Side-chain replacements in an antibody Fv modelled against Immunity protein 8

The target is Immunity protein 8 from Eubacteriales: MEIKAINIKQKDYIDEEDFFLSCEVFIGPQKENYVYEVYDFNVISIKRLYEGFPDNGIMLNKGWMITKYYDESEMKQKINAIIKNCISDTDKNTYLNISSYFRMQES

Starting Fv, with VH and VL each numbered sequentially: VH: QVQLKESGPGLVAPSQSLSITCTVSGFSLTSNNVHWVRQPPGKGLEWLGMMWSGGSTDYNSALKSRLSISKDNSKSQVFLKMNSLQTDDTAMYYCASSSVSYSSYMDYWGQGTSVTVSS VL: DIVMTQSPSSLAMSVGQKVTMNCKSSQSDSDEDWGNILVAWYQQKPGQSPKLLIYFVPKRYSGVPDRFIGSGSGTDFTLTISSVEAEDLADYFCQQNHEGIFTFGGGTKVEIK

All structures and outcomes described here come from computational prediction, and none is measured.

1. Replacing VL Glu99 with Arg probably brings a gain in affinity, according to the prediction. Glu99, in CDR-L3, lies against Glu72 on a target helix, placing two negative charges together. Arg keeps the contact and forms a salt bridge, so relief of that repulsion is the likely benefit. The mutant becomes the template, the design on which further replacements are made.

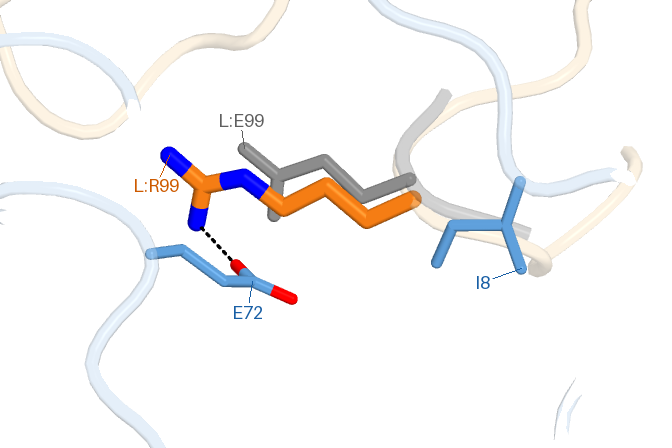
VL Glu99 to Arg near target Ile8 and Glu72, with the old side chain gray, the new one orange and target residues blue. Here and below, any dashes link polar atoms that lie close in one sampled model; some don't hold up in repeat predictions, and the text doesn't count them.

2. The next mutant combines VL Gly35 to Leu, VL Leu38 to Pro and VL Arg99 to Glu, and its predicted binding is far weaker than the template's. Glu99 restores the like-charge pairing with target Glu72. In CDR-L1, Leu38 rests on target Ala5, Asn7 and Phe26, whereas Pro only grazes Ala5, and Leu35 adds little. Neighbouring VL Ile37 loses target Lys4, Ala5 and Tyr36 while gaining Asn7. Repulsion and a disturbed loop may both contribute, and the template is retained.

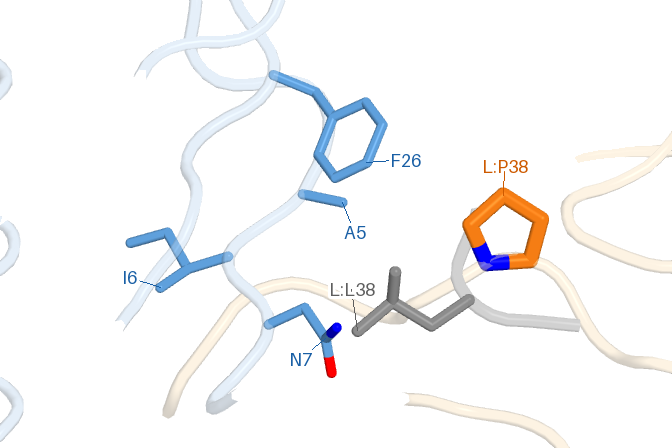
VL Leu38 to Pro, with target Ala5, Ile6, Asn7 and Phe26.

3. VL Gly35 to Leu, made alone, seems not to matter for predicted binding. Gly35 only brushes target Lys4 and Ala5, and Leu finds no lasting contact. This suggests that Leu35 is not the main cause of the preceding loss. The template keeps Gly.

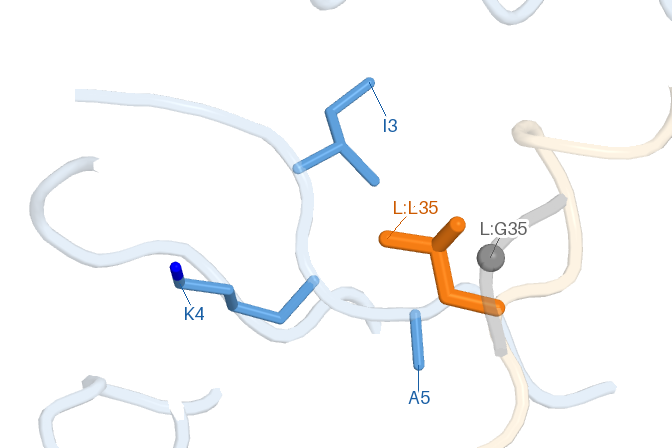
VL Gly35 to Leu, with target Ile3, Lys4 and Ala5.

4. With VH Gly54 replaced by Leu, the Fv is expected to bind more strongly. This CDR-H2 glycine scarcely reaches target Lys11 and Asp12. Leu fits against Gln10, Lys11, Asp12 and Phe20, and adjacent VH Ser53 gains a hydrogen bond to Gln10. The side chain plausibly covers vacant surface formed by the aromatic ring and the aliphatic parts of the polar residues. Leu54 joins the template.

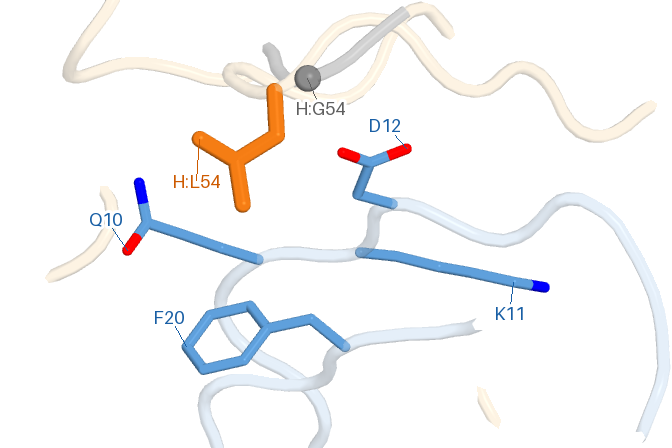
VH Gly54 to Leu, with target Gln10, Lys11, Asp12 and Phe20.

5. The predicted affinity conferred by VH Tyr102 to Arg, VL Ser30 to Gly and VL Gly35 to Leu falls far below the template's. The mutant cannot be placed reliably on the target. None of the original residues makes a substantial target contact, so lost contacts do not explain the result. Altered loop conformations are one possibility. The template is unchanged.

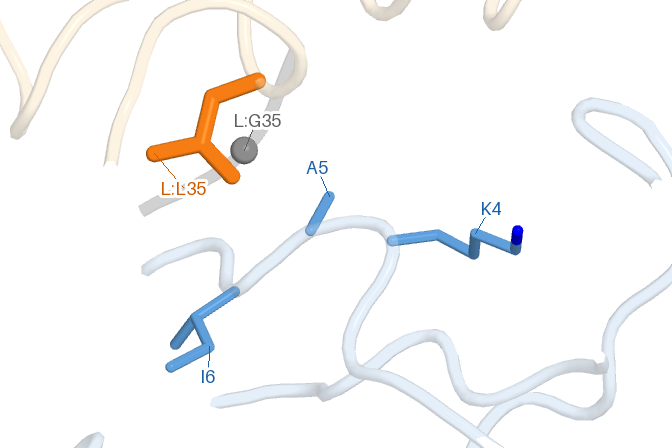
VL Gly35 to Leu near target Lys4, Ala5 and Ile6, with the mutant superimposed on the template's pose.

6. For VH Asn33 to Trp, VH Ser103 to Leu and VL Phe56 to Trp together, affinity is estimated to be much lower, and the binding orientation is uncertain. In the template, VH Asn33 hydrogen-bonds to the backbone of target Lys9, VH Ser103 bonds to Asn7 and the Ile8 backbone, and VL Phe56 meets Phe26. Larger side chains may crowd these sites and break the hydrogen bonds, although their individual effects are unresolved. None is kept.

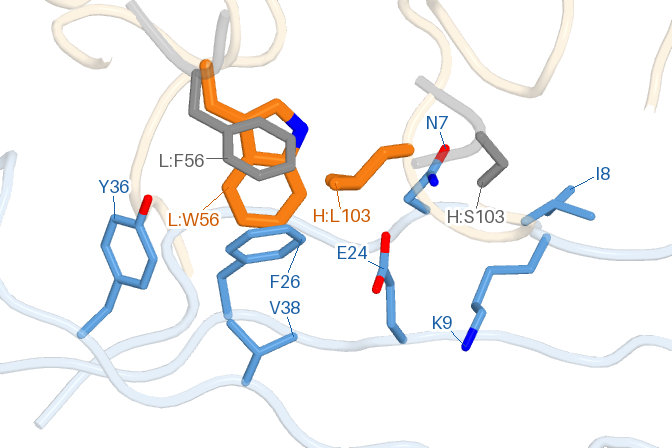
VH Ser103 to Leu and VL Phe56 to Trp, superimposed on the template's pose, with target Asn7, Ile8, Lys9, Glu24, Phe26, Tyr36 and Val38.

7. VH Asp58 to Phe, VH Val100 to Ile and VL Leu38 to Ile probably make no real difference to computed affinity. Phe58 trades a salt bridge with target Lys11 for packing against Gln10 and Lys11. Ile100 loses the contact Val makes with Gln10, and Ile38 touches Phe26 in place of Ala5. The pose shifts, moving VH Trp52 from Ile8 and Lys9 toward Asp12 and breaking the bond between VH Asn33 and the Lys9 backbone. Gains and losses appear to cancel, and the template stands.

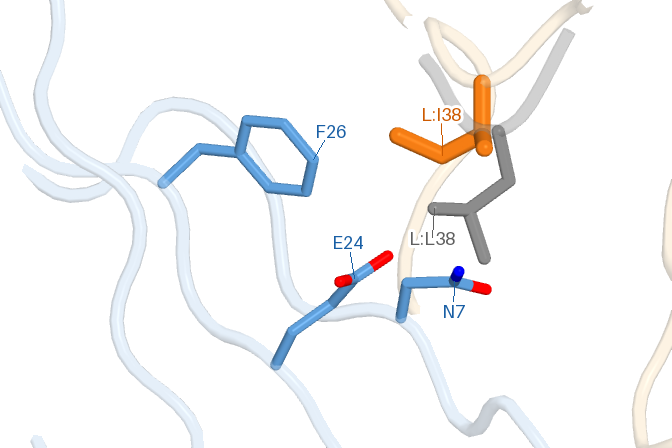
VL Leu38 to Ile near target Asn7, Glu24 and Phe26, with the template superimposed on the new pose.

8. In the mutant carrying VH Leu54 to Asp, VL Asn97 to Tyr and VL Arg99 to Met, modelled binding is far weaker, with no dependable pose. Asp would put a negative charge near target Asp12 in place of nonpolar packing. Tyr removes the amide that bonds to target Asn7, and Met cannot form a salt bridge with Glu72. Any of these could contribute, and all are discarded.

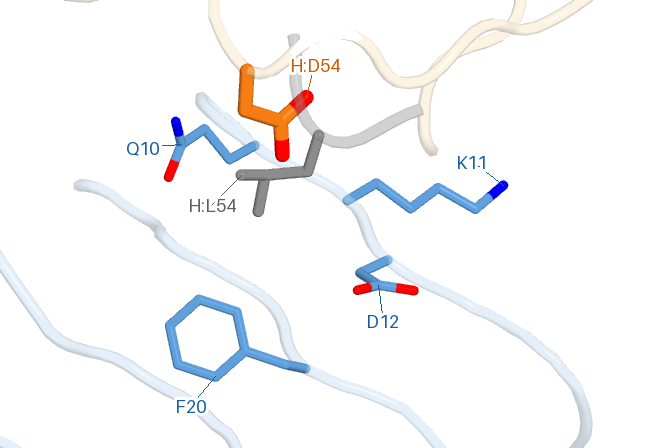
VH Leu54 to Asp, with target Gln10, Lys11, Asp12 and Phe20.

9. The combination of VH Tyr105 to Glu, VL Gly35 to Leu and VL Arg99 to Ser seems to help predicted binding. Ser99 replaces the salt bridge to target Glu72 with a hydrogen bond, while Glu105 and Leu35 have no persistent target contact. VH Ser103 leaves Asn7 and Lys9 and now bonds to Glu24. These contacts do not clearly account for the gain, and no single replacement can be credited, but a positive charge at VL position 99 appears dispensable. All three enter the template.

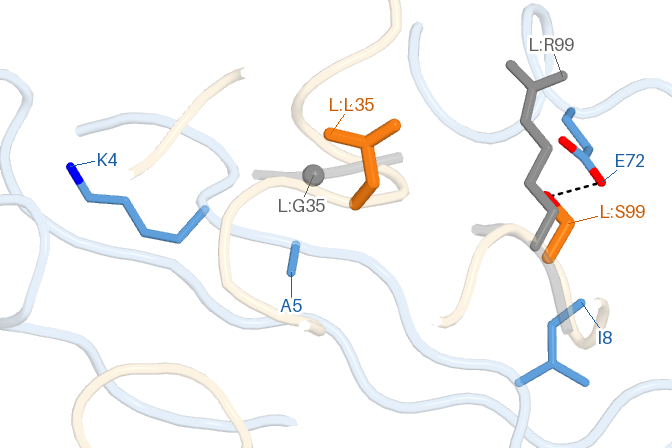
VL Arg99 to Ser and VL Gly35 to Leu, with target Lys4, Ala5, Ile8 and Glu72.

10. Given VH Leu54 to Phe, VH Ser103 to Ala and VL Asn36 to Ser, the Fv is expected to bind less strongly. Phe54 covers the same target residues as Leu, and Ser36, like Asn, only skims Lys4. Ala103 lacks the hydroxyl that bonds to target Glu24. That is the most visible loss, although a poorer fit of Phe cannot be excluded. The template is retained.

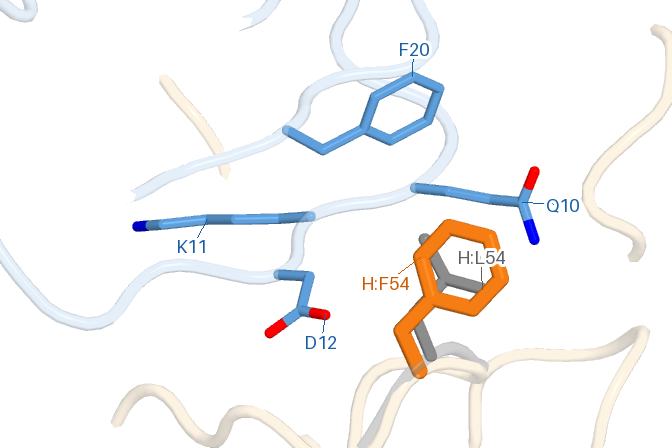
VH Leu54 to Phe, with target Gln10, Lys11, Asp12 and Phe20.

11. The computed affinity conferred by VH Ser56 to Asn trails that of the template. Asn preserves the contact with target Asp12 and the hydrogen bond to the Tyr13 backbone, and also reaches Lys11. Elsewhere, VL Ser99 loses its bond to Glu72 and VH Ser103 gains one to Gln105. The local contacts do not explain the decline, though the larger residue may subtly alter how the Fv sits. Ser56 stays.

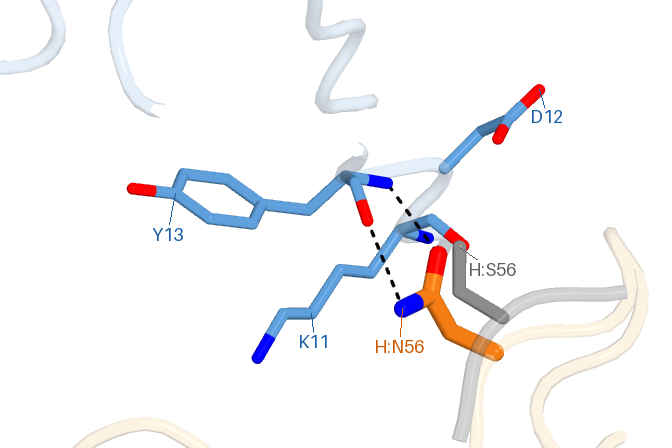
VH Ser56 to Asn, with target Lys11, Asp12 and Tyr13.

12. With VL Asn36 to Tyr, affinity is estimated to be close to the template's. Asn has only marginal contact with target Lys4. Tyr extends to a target loop, lying against Asn33 and Tyr34 and hydrogen-bonding to the Asn33 backbone. Contacts on this loop may be too exposed to add much, and Tyr is not adopted.

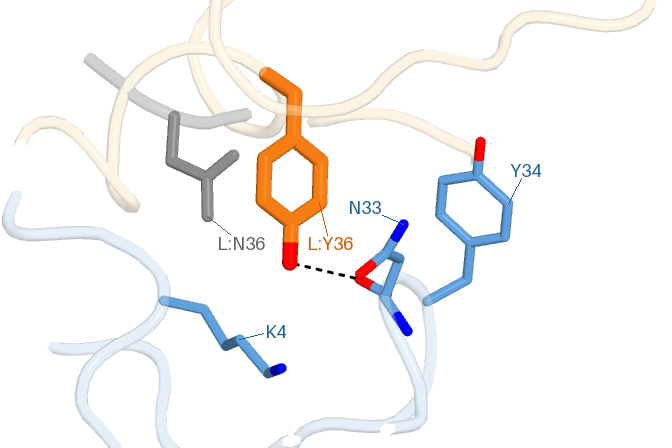
VL Asn36 to Tyr, with target Lys4, Asn33 and Tyr34.

13. VL Asp33 to Ala probably leaves modelled affinity about where it is. Asp forms a salt bridge with Lys76 on the target helix, whereas Ala makes no stable contact. The bridge apparently contributes little, as is common for charge pairs exposed to water. The template keeps Asp.

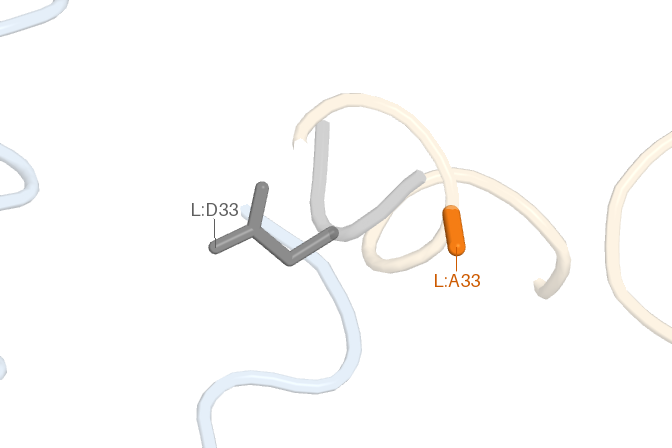
VL Asp33 to Ala, with the template superimposed on the new pose and no target residue near enough to draw.

14. For VH Thr30 to Arg, predicted binding is on par with the template's. Both side chains at this CDR-H1 position only graze target Gln10, and the added charge finds no partner. Thr is retained.

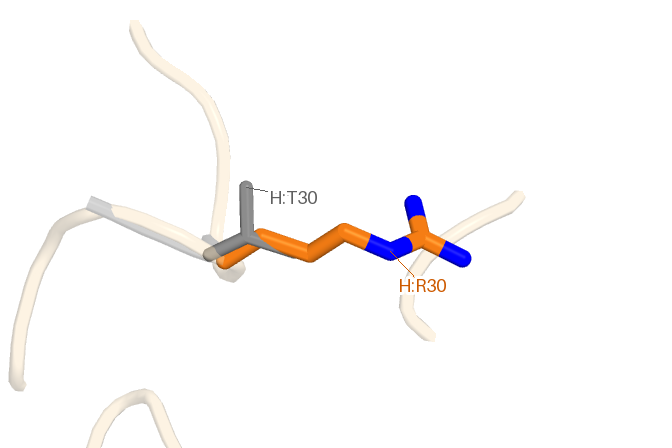
VH Thr30 to Arg, with no target residue near enough to draw.

15. VL Phe56 to Pro seems to have little effect on predicted binding. The CDR-L2 phenylalanine lies against target Phe26, while Pro makes only slight contact with Phe26 and Tyr36. The VL Asp33 backbone gains a hydrogen bond to Lys76. Either the aromatic contact is minor or its loss is offset. The template is unchanged.

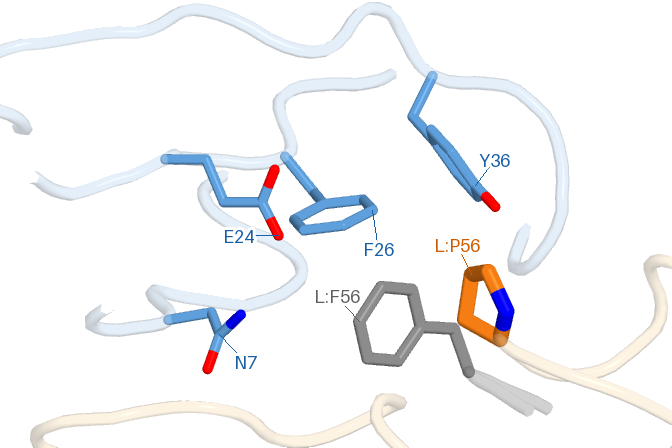
VL Phe56 to Pro, with target Asn7, Glu24, Phe26 and Tyr36.

The best design overall is mutant 9, which carries VH Gly54 to Leu, VH Tyr105 to Glu, VL Gly35 to Leu and VL Glu99 to Ser. It has a confidently modelled interface and is predicted to bind far better than the starting Fv.

Final sequence: VH: QVQLKESGPGLVAPSQSLSITCTVSGFSLTSNNVHWVRQPPGKGLEWLGMMWSLGSTDYNSALKSRLSISKDNSKSQVFLKMNSLQTDDTAMYYCASSSVSYSSEMDYWGQGTSVTVSS VL: DIVMTQSPSSLAMSVGQKVTMNCKSSQSDSDEDWLNILVAWYQQKPGQSPKLLIYFVPKRYSGVPDRFIGSGSGTDFTLTISSVEAEDLADYFCQQNHSGIFTFGGGTKVEIK

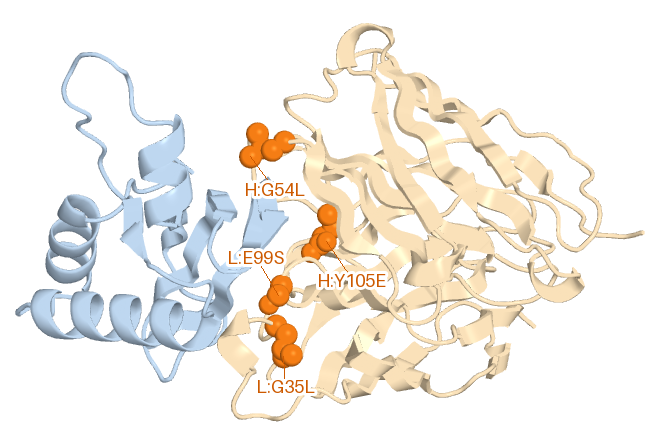
The final complex, with the target pale blue, the Fv pale orange and side chains that differ from the start as orange spheres.

The predictions favor an Fv that follows the target strand from Ala5 to Tyr13. VH Trp52 covers Ile8 through Lys11, and a medium-sized nonpolar side chain, Leu at VH position 54, fills the patch beside Phe20. Compact polar residues supply the hydrogen bonds: VH Asn33 and Ser56 to the strand's backbone, VH Ser53 to Gln10, VH Ser103 to Glu24, and VL Asn97 to Asn7. Nonpolar VL Trp34, Ile37 and Leu38 cover target Ala5 to Asn7, Phe26 and Tyr36. Opposite target Glu72, VL position 99 is best given a hydrogen-bond donor such as Ser or Arg.

The predictions disfavor an acid at VL position 99 and Asn at VH position 56. Bulky residues at the hydrogen-bonding positions, Pro at VL position 38 and Asp at VH position 54 also warrant caution, although the evidence comes only from combined replacements. The replacements tested singly at VH position 30 and VL positions 33, 35, 36 and 56 change predicted affinity little, even when they add or remove a contact.